Engineer: The target is a DUF4926 domain-containing protein from Chloroflexales, possibly just one domain of it. Its sequence is: MNVEDMLPKYRHGDRVRIDPSVETLPALPSYQGVIIEAIPSHAEQRMGYNLQIDGDIRQARRWFFYEDQLTLVSS

The starting binder is an antibody Fv, numbered sequentially along each chain: VH: QVQLQESGPGLVAPSQSLSITCTVSGFSLTSKAVNWVRQPPGKGLEWLGMITYDGNTNYNSALKSRLSISKDNSKSQVFLKMNSLHTDDTARYYCARHHGLEMDYWGQGTTLTVSS VL: DIVLTQSPASLSASVGETVTITCRASGNISRILAWYQQKQGKSPQLLVYYADQLEDGVPSRFSGSGSGTQYSLKINSLQPDDFGSYYCQHDYGLPLTFGGGTKLEIK

Here is the predicted structure of the unmutated complex.
């Protein structure tokens, strides 16, 4: 698959939910967040995103998730 | 806690084959990719290849003909096989978890010496 | 293949100094760049990902910056524990490649 053919499903500002089966270290403070930007993974040929996660006291921290780990909450 | 640990033969003769096992814990091989990286003594890091969450493999193009990466999800093990060893393959071999766009956890590495 | 060129290859500095290490990519990598620290005899450890995001537990005196083809790692107020080797690495495309490394030594 060519990364140029991948179109992001989500855009900046979309609110999404992370699949509850996804495990992180450190643990997520919440399973909801806001899309900051789309970042395709060329190595894994998957669309990904940096998120700001609800309740994270580190405002500049970004958490990366693949598109198939997310569902839309609101736009 | 996420851990990776490499285990290999230590010393191998030239022209023989290498098999190294990476045993992981604290995460599932069905959710994260794993990279193999080597470091010759006193030198920098060289990416060898990776196996993705769904079992696809990608290799360093210069070494592709000699490398094979596989895994057993149920045993939490990733395998590196390298054929036709030369003395230049002497290095410390690491496995590292791929998280998103970076390698966030590394094993301690295992040393391979290729010598007659 | 995208080549990462680190500068300087080696650097001597004193505790308390501020140093900057650079990484130049042969093509645009769109901030998909990580920095690793490797202390003598130890495994590499992730410091920074996506050019400017500090890994959890990394002291705030480390900072990354850059875009396009030019990236930097800055270490403010060097501590004794900061001496070792530093590597940049991109994940923009295949193959993944590392920079040649920068050895940071005590003056």
């Amino acid at each position: 698959m060519n990364v140029e053919d991948m179109l992001p499903k989500y855009r900046h500002g979309d609110r999404v939910r992370i699949d509850p089966s996804v495990e992180t270290l450190p643990a997520l403070p919440s399973y909801q967040g806001v899309i900051i930007e789309a970042i395709p993974s060329h190595a894994e040929q998957r669309m990904g995103y940096n998120l700001q996660i609800d309740g994270d006291i580190r405002q500049a921290r970004r958490w990366f998730f693949y598109e198939d780990q997310l569902t839309l909450v609101s736009s | 806690q996420v851990q990776l640990q490499e285990s290999g033969p230590g010393l191998v003769a030239p022209s023989q084959s290498l098999s190294i096992t990476c045993t992981v814990s604290g995460f599932s091989l069905t959710s994260k990719a794993v990279n193999w990286v080597r470091q010759p003594p006193g030198k920098g890091l060289e990416w060898l290849g990776m196996i993705t969450y769904d079992g696809n493999t990608n290799y360093n193009s210069a070494l592709k003909s000699r490398l094979s990466i596989s895994k057993d999800n149920s045993k939490s093990q990733v395998f590196l096989k390298m054929n036709s060893l030369h003395t230049d393959d002497t290095a410390r071999y690491y496995c590292a978890r791929h998280h998103g766009l970076e390698m966030d956890y590394w094993g301690q590495g295992t040393t391979l010496t290729v010598s007659s | 293949d995208i080549v990462l060129t680190q500068s300087p290859a080696s650097l001597s500095a004193s505790v308390g100094e501020t140093v900057t290490i650079t990484c130049r990519a042969s093509g645009n990598i769109s901030r998909i760049l990580a920095w690793y620290q490797q202390k003598q005899g130890k495994s590499p450890q992730l410091l920074v990902y996506y050019a400017d995001q500090l890994e959890d537990g990394v002291p705030s005196r480390f900072s990354g910056s850059g875009s396009g083809t030019q990236y930097s790692l800055k270490i403010n107020s060097l501590q004794p524990d900061d001496f070792g080797s530093y590597y940049c690495q991109h994940d923009y495309g295949l193959p993944l490649t590392f920079g040649g490394g920068t050895k940071l030594e005590i003056k």

Where does it sit?

Analyst: On the target's strands and loops around Glu37 to Arg46, and around Phe64. Every structure and binding effect here is a computational prediction, not an experimental measurement. Each trial is compared with the template, the best design so far, and the residues the binder touches are always the target's.

Engineer: Trial 1 makes heavy p.Tyr53Arg and p.Gly100Asn. Tyr53 in CDR-H2 rests against target Arg46, while Gly100 in CDR-H3 grazes Ser41, Phe64 and Tyr66. Would this variant bind less well than the starting design?

Analyst: No, it's predicted to bind better and becomes the template. Arg53 forms a salt bridge with Glu44, though it stays beside the like-charged Arg46. Asn100 meets Phe64 and makes a backbone hydrogen bond to Tyr66. These gains probably outweigh lost packing at Ile39 and Ala43.

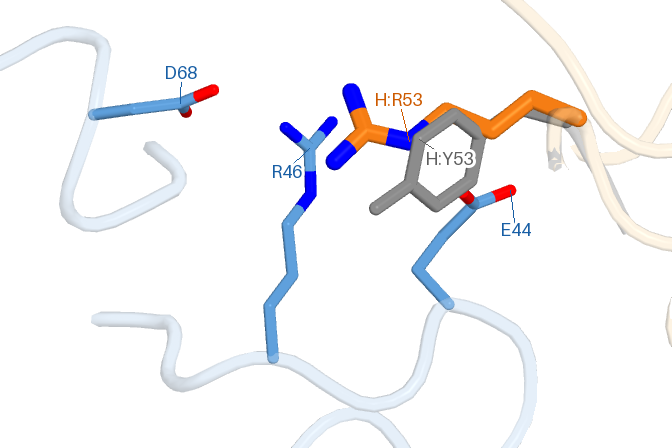
Heavy p.Tyr53Arg near target Glu44, Arg46 and Asp68, with the old side chain gray (overlaid on the new pose), the new one orange and target residues blue. Only one of the repeated predictions is pictured each time, with dashes for its possible hydrogen bonds; the description keeps to bonds found in a majority of the models.

Engineer: Trial 2 combines heavy p.Asn100Ser and p.Leu101Asn with light p.Gln53Glu. Both heavy residues contact Phe64, Asn100 also bonds to Tyr66, and light Gln53 touches Arg61. Will the binder engage more strongly?

Analyst: No, far less strongly by prediction. No reliable pose emerges, so any explanation is tentative, but small polar side chains may cover Phe64 poorly.

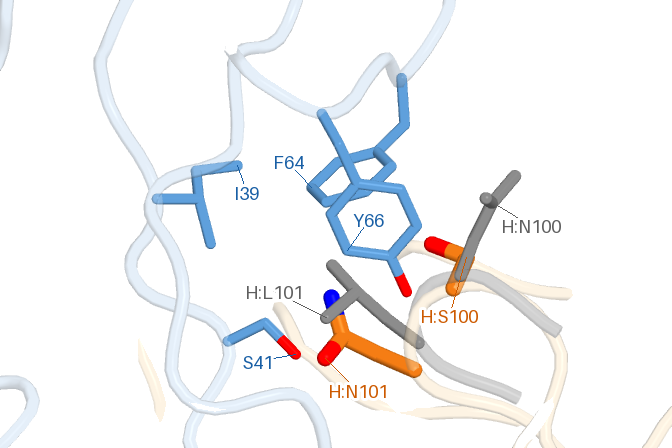
Heavy p.Asn100Ser and p.Leu101Asn on the earlier pose, with target Ile39, Ser41, Phe64 and Tyr66.

Engineer: Trial 3 has heavy p.Leu101Tyr with light p.Asp91Asn and p.Gly93Asn. Leu101 lies against Phe64, and the CDR-L3 pair skim Ala43 and His42, respectively. How's binding affected?

Analyst: Very negatively, the prediction says, and the binder's placement is uncertain. Tyrosine may be too bulky there, but the light substitutions could equally be responsible.

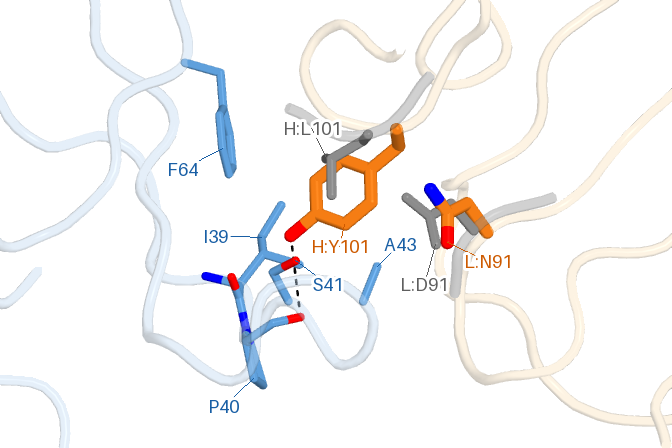
Heavy p.Leu101Tyr and light p.Asp91Asn, with target Ile39, Pro40, Ser41, Ala43 and Phe64.

Engineer: Trial 4 brings heavy p.Met50Ile and p.Thr52Ile with light p.Ser30Arg. Met50 touches Ala43, Thr52 hardly reaches it, and Ser30 in CDR-L1 has no lasting contact. Would that be a step backward?

Analyst: No, a predicted step forward, and all three enter the template. Ile50 keeps Ala43, Ile52 leans on Glu44, and Arg30 pairs with Glu37 while hydrogen bonding to the Ala38 backbone. Heavy Arg53 loses its Glu44 bridge, but the added packing and new charge pair plausibly compensate.

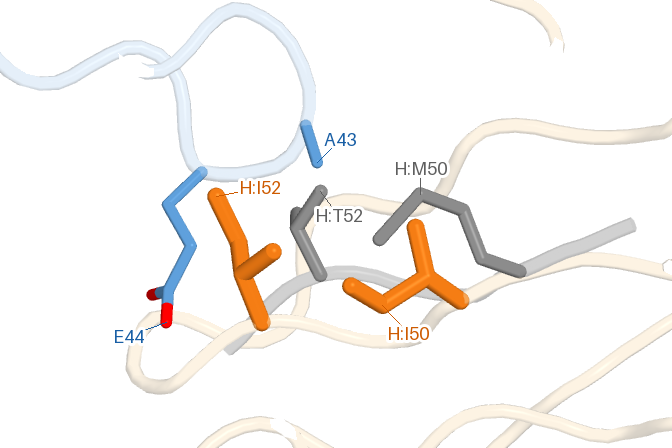
Heavy p.Thr52Ile and p.Met50Ile, with target Ala43 and Glu44.

Engineer: Trial 5 is heavy p.Asn100Val with light p.Gln53Asp and p.Gly93Leu. Asn100 holds Phe64 and Tyr66, light Gln53 brushes Ala60 through Arg62, and Gly93 brushes His42. Would it bind less well?

Analyst: Yes, much less well in the model. Val100 keeps both partners and adds a backbone bond to Glu44, Leu93 meets His42, and Asp53 stays peripheral. Light Arg30 loses its Ala38 bond, but the contacts don't explain so large a drop.

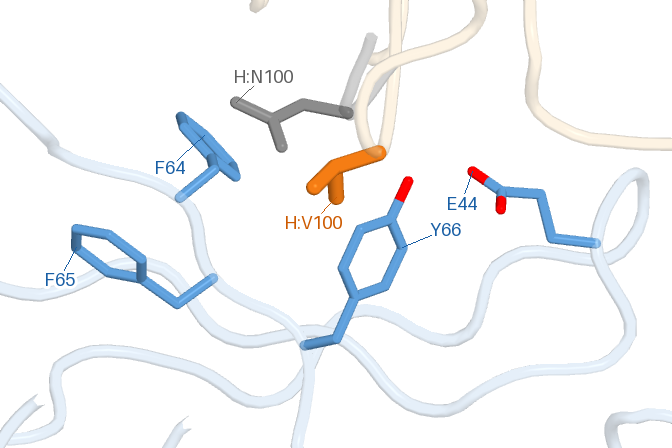
Heavy p.Asn100Val, with target Glu44, Phe64, Phe65 and Tyr66.

Engineer: Trial 6 makes heavy p.Ala33Gly and p.Glu102Gln with light p.Gly93Ser. Ala33 in CDR-H1 grazes Glu44, Glu102 has no regular partner, and Gly93 grazes His42. Will engagement be stronger?

Analyst: Yes, it's predicted to be stronger, and this becomes the template. The Gly33 backbone and heavy His98 both now hydrogen bond to Glu44, while Gln102 and Ser93 gain no contacts. Removing a methyl may let Glu44 settle in, and removing a negative charge may also help, but the effects aren't separated.

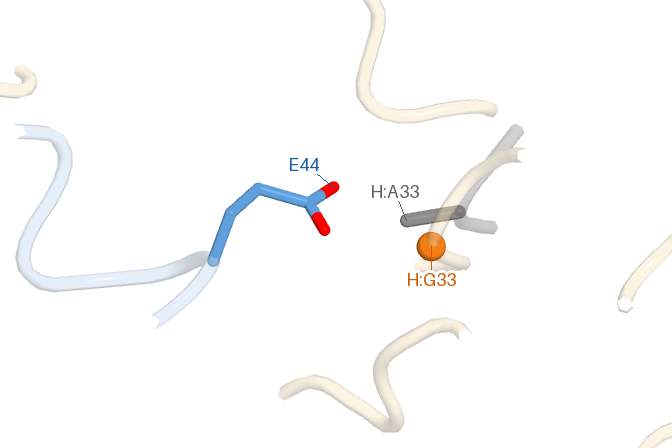
Heavy p.Ala33Gly, with target Glu44.

Engineer: Trial 7 pairs heavy p.Asn100Pro, at the Phe64 and Tyr66 contact, with light p.Ser93Gly, at the edge of His42. How's binding affected?

Analyst: Predicted binding falls sharply. Pro100 touches both aromatic residues but loses the Tyr66 hydrogen bond, perhaps because proline has no backbone NH. Heavy Gly33 and Asn58 also lose their bonds to Glu44 and Ala43, which new contacts elsewhere apparently don't offset.

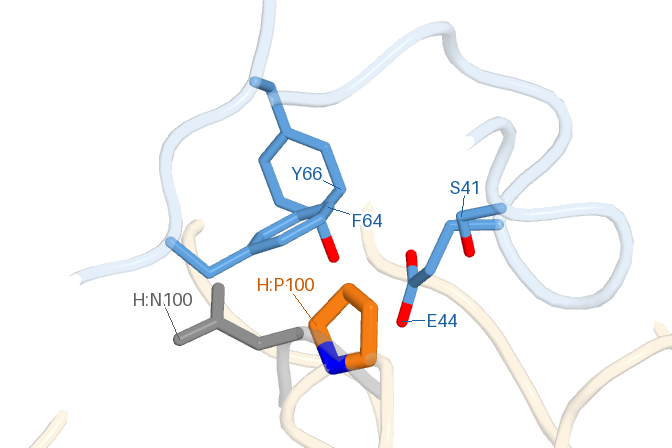
Heavy p.Asn100Pro, with target Ser41, Glu44, Phe64 and Tyr66.

Engineer: Trial 8 has heavy p.Arg53Tyr with light p.Arg30Met and p.Leu96Val. In this template, Arg53 lies along Arg46 and bridges to Asp68, Arg30 holds Glu37 and Ala38, and Leu96 touches Ala43. Is that a step backward?

Analyst: Yes, modelled binding worsens greatly. Tyr53 retains only Arg46, Met30 has no stable contact, and Val96 scarcely reaches Ala43. Losing two salt bridges is a likely cause, along with lost hydrogen bonds to Glu44 and Gln45.

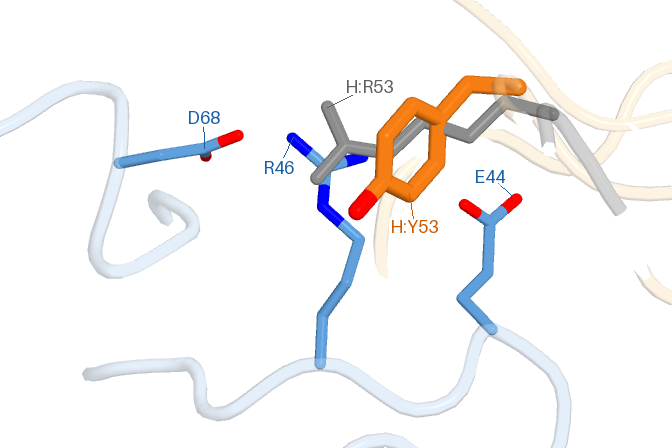
Heavy p.Arg53Tyr, with target Glu44, Arg46 and Asp68.

Engineer: Trial 9 makes heavy p.Gly33Phe and p.Thr57Arg. Gly33 bonds to Glu44, and Thr57 skims Gln45. Would the variant bind less well?

Analyst: Yes, it's expected to bind far less well. Phe33 presses against Glu44 without the backbone bond, Arg57 finds no partner, and heavy Arg53 loses Asp68. The ring probably takes up room that Glu44 needs.

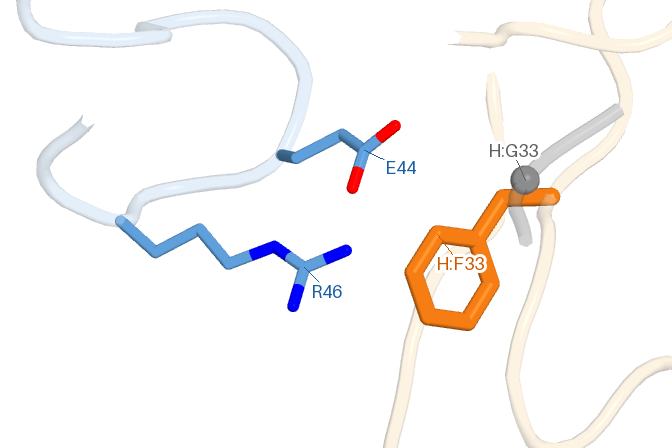
Heavy p.Gly33Phe, with target Glu44 and Arg46.

Engineer: Trial 10 is heavy p.Asn56Ala with light p.Asp56Glu. The asparagine hydrogen bonds to Gln45, and the aspartate in CDR-L2 touches Leu25. Will the binder engage more strongly?

Analyst: No, about as strongly by prediction, so the template stays. Ala56 gives up the bond, while the longer Glu56 reaches Pro26 as well as Leu25. Either these contacts matter little or the changes cancel.

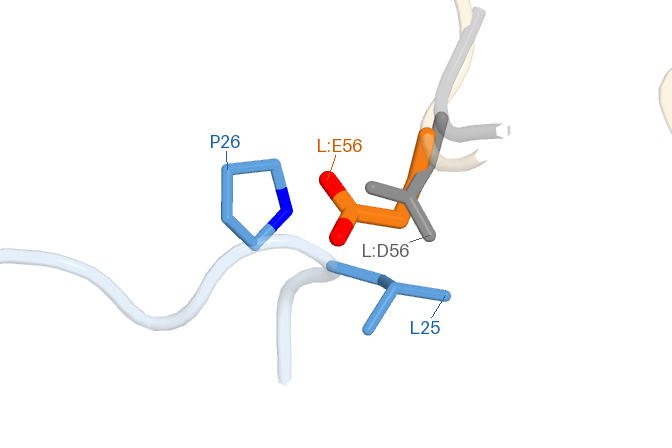
Light p.Asp56Glu, with target Leu25 and Pro26.

Engineer: Trial 11 combines heavy p.Asn56His, p.Asn100Thr and p.Leu101Met. Their current partners are Gln45 for Asn56, Phe64 and Tyr66 for Asn100, and Ser41 and Phe64 for Leu101. How's binding affected?

Analyst: Very negatively in the model. His56 only grazes Gln45, Thr100 keeps both contacts, and Met101 trades Ser41 for Ile39. Heavy Ile52 loses Gln45, and Asn58 loses Ala43. Since trial 10 tolerates losing the Asn56 bond, the CDR-H3 changes or histidine's bulk seem likelier causes.

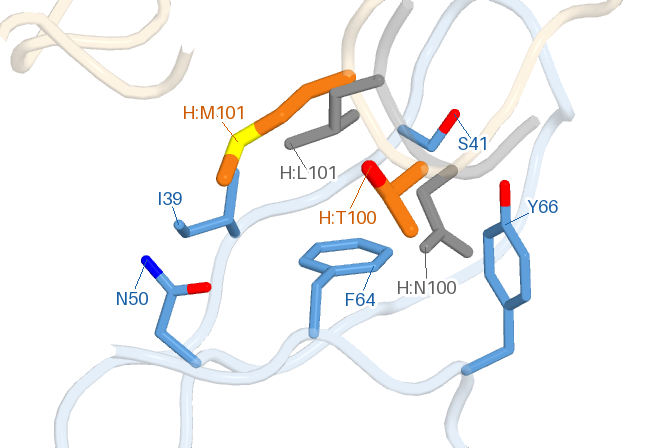
Heavy p.Leu101Met and p.Asn100Thr, with target Ile39, Ser41, Asn50, Phe64 and Tyr66.

Engineer: Trial 12 has heavy p.Ile50Phe and p.Arg53Gln with light p.Tyr50His. Ile50 touches Ala43, and Arg53 meets Arg46 and Asp68. Tyr50 hydrogen bonds to target Glu37 and Asn50 and rests on Ile39. Would this set the binder back?

Analyst: Yes, a long way, as computed. Phe50 keeps Ala43, but Gln53 loses the salt bridge and His50 contacts only Phe64, probably being too short to replace tyrosine's hydroxyl. Both hydrogen bonds to Glu44 go too, so the damage looks widespread.

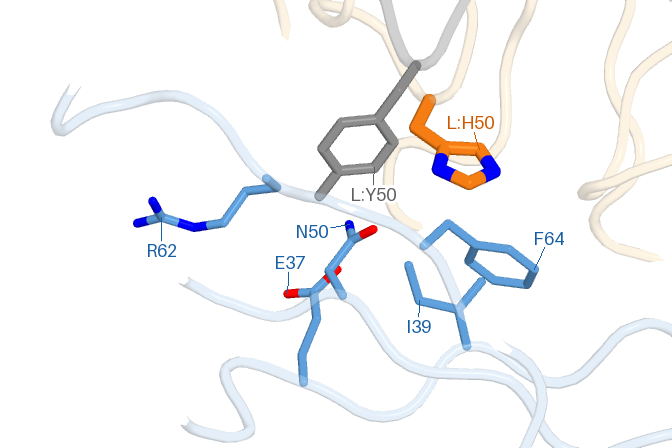
Light p.Tyr50His, with target Glu37, Ile39, Asn50, Arg62 and Phe64.

Engineer: Trial 13 makes heavy p.Ile50Trp, against Ala43, and p.Asn100Trp, against Phe64 and Tyr66. Would it bind less well than the template?

Analyst: Yes, predicted binding is much weaker. Trp50 adds His42, and Trp100 spreads over Gly48 and Phe64 through Tyr66. However, the binder shifts and loses the backbone bonds to Tyr66 and Glu44, suggesting that the large rings push it out of place.

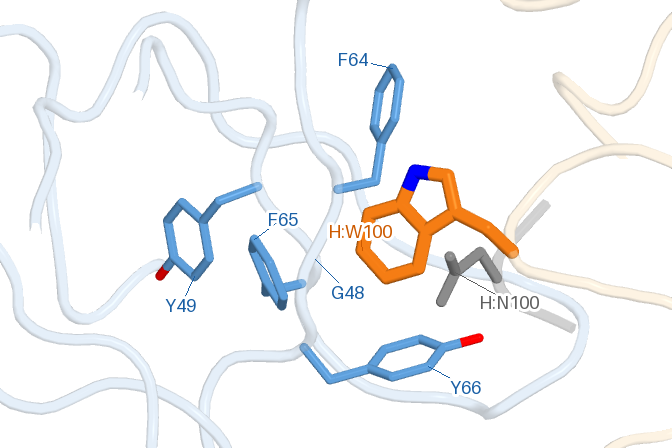
Heavy p.Asn100Trp, with target Gly48, Tyr49, Phe64, Phe65 and Tyr66.

Engineer: Trial 14 pairs heavy p.Arg53Lys with light p.Asp91Glu. Arg53 bridges to Asp68 beside Arg46, and Asp91 hardly reaches Ala43. Will engagement be stronger?

Analyst: No, it's predicted to be weaker. Lys53 keeps the same partners and Glu91 now rests on Ala43, so the contacts offer no clear reason. Arginine's flat, charged tip may fit better, or the longer glutamate may be unwelcome.

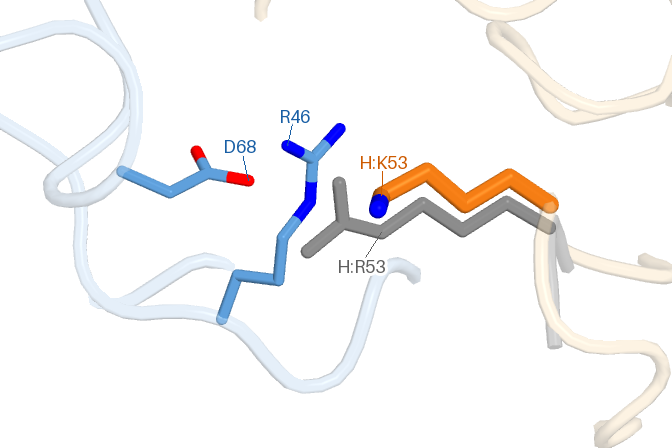
Heavy p.Arg53Lys, with target Arg46 and Asp68.

Engineer: Trial 15 is heavy p.Gly33Phe with p.Leu101Arg. Gly33 bonds to Glu44, and Leu101 sits against Ser41 and Phe64. How's binding affected?

Analyst: Modelled binding drops steeply. Arg101 adds bonds to the Ile39 and Pro40 backbone, but the binder moves, heavy Asn100 loses both partners, and Arg53 loses Asp68. Phe33 again forfeits the Glu44 bond, which fits the crowding suspected in trial 9.

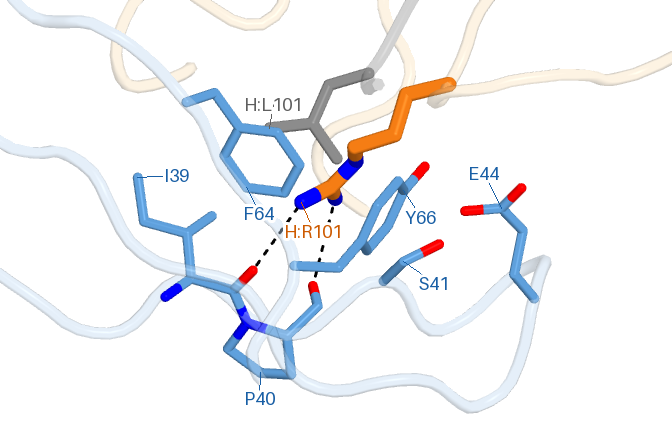
Heavy p.Leu101Arg, with target Ile39, Pro40, Ser41, Glu44, Phe64 and Tyr66.

Engineer: Trial 16 brings heavy p.Leu101Ile with light p.Tyr50Asp and p.Leu94Asn. Leu101 covers Ser41 and Phe64, Tyr50 holds target Glu37, Ile39 and Asn50, and Leu94 covers His42 and Ala43. Is that a step backward?

Analyst: Yes, a large predicted one, with no dependable pose. Aspartate could repel Glu37, and asparagine removes a hydrophobic surface, though neither is tested alone.

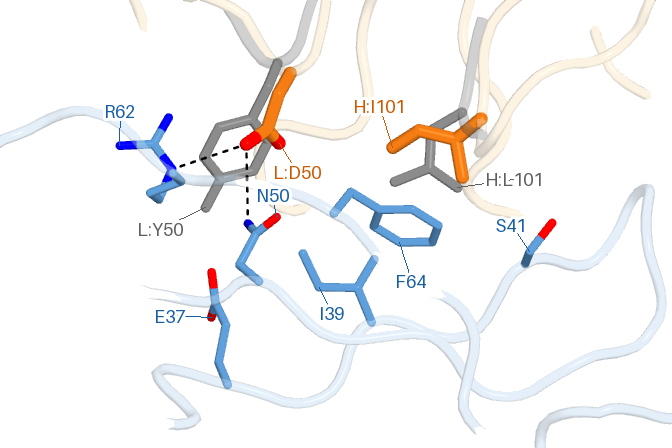
Light p.Tyr50Asp and heavy p.Leu101Ile, with target Glu37, Ile39, Ser41, Asn50, Arg62 and Phe64.

Engineer: Trial 17 makes heavy p.Ser31Trp and p.Ile52Leu. Ser31 skims Arg46, and Ile52 lies along Glu44 and Gln45. Would this variant bind less well?

Analyst: Yes, far less well by prediction. Trp31 reaches Ser21 and Val22, Leu52 trades Gln45 for Ala43, and the binder is displaced. New salt bridges form, but Gly33 loses Glu44, so the altered shape probably disrupts the fit.

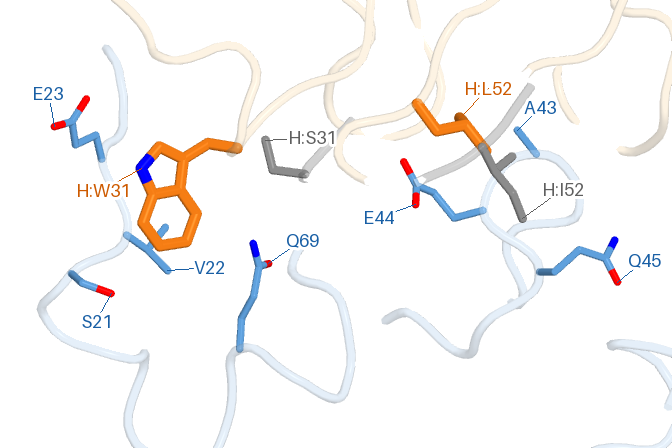
Heavy p.Ile52Leu and p.Ser31Trp, with target Ser21, Val22, Glu23, Ala43, Glu44, Gln45 and Gln69.

Engineer: Trial 18 has heavy p.Gly33Lys with light p.Tyr92Asn and p.Leu94Val. Gly33 bonds to Glu44, Tyr92 grazes His42, and Leu94 covers His42 and Ala43. Will the binder engage more strongly?

Analyst: No, computed binding is far weaker, and no convincing pose appears. Lysine may crowd Glu44 despite its complementary charge, and the smaller light residues may leave gaps.

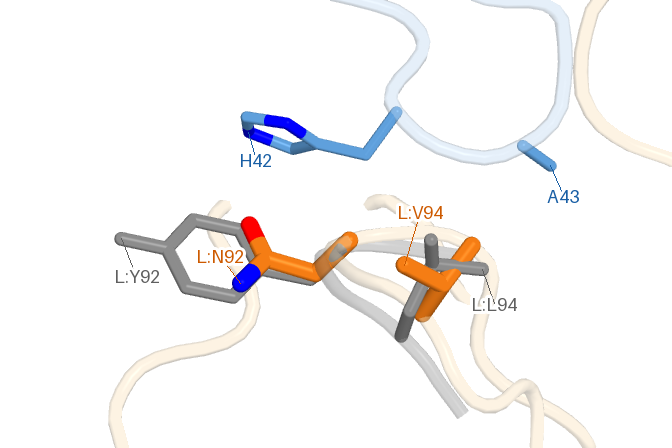
Light p.Leu94Val and p.Tyr92Asn on the earlier pose, with target His42 and Ala43.

Engineer: Which design is best overall?

Analyst: The template from trial 6, which carries the substitutions of trials 1, 4 and 6. Its interface is confidently modelled, and its predicted binding is far better than the starting design's. Its sequence is: VH: QVQLQESGPGLVAPSQSLSITCTVSGFSLTSKGVNWVRQPPGKGLEWLGIIIRDGNTNYNSALKSRLSISKDNSKSQVFLKMNSLHTDDTARYYCARHHNLQMDYWGQGTTLTVSS VL: DIVLTQSPASLSASVGETVTITCRASGNIRRILAWYQQKQGKSPQLLVYYADQLEDGVPSRFSGSGSGTQYSLKINSLQPDDFGSYYCQHDYSLPLTFGGGTKLEIK

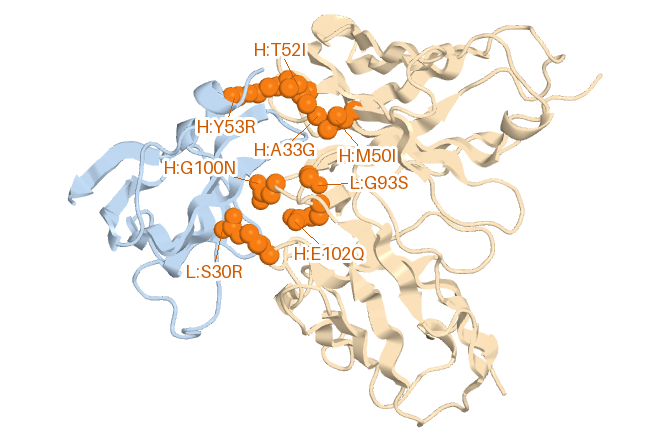
The whole final complex, with the target pale blue, the binder pale orange and side chains that differ from the start as orange spheres.

Engineer: What does this target want from a binder?

Analyst: The predictions favor room and hydrogen bonds for target Glu44, supplied by heavy Gly33 and His98. They favor medium-sized aliphatic side chains along target His42 through Gln45, at heavy Ile50 and Ile52 and light Leu94 and Leu96, with heavy Asn58 bonding to the Ala43 backbone. Arginines at heavy 53 and light 30 suit target Asp68 and Glu37. Light Tyr50 offers a ring to target Ile39 and a hydroxyl to target Glu37 and Asn50, while heavy Asn100 and Leu101 fit the patch around Phe64.

Position 56 in either chain seems more forgiving. The predictions argue against bulk at heavy 33 or 50, replacing heavy Asn100 or Leu101, and removing the salt bridges or the tyrosine hydroxyl. Because every trial changes several residues, these preferences remain inferences.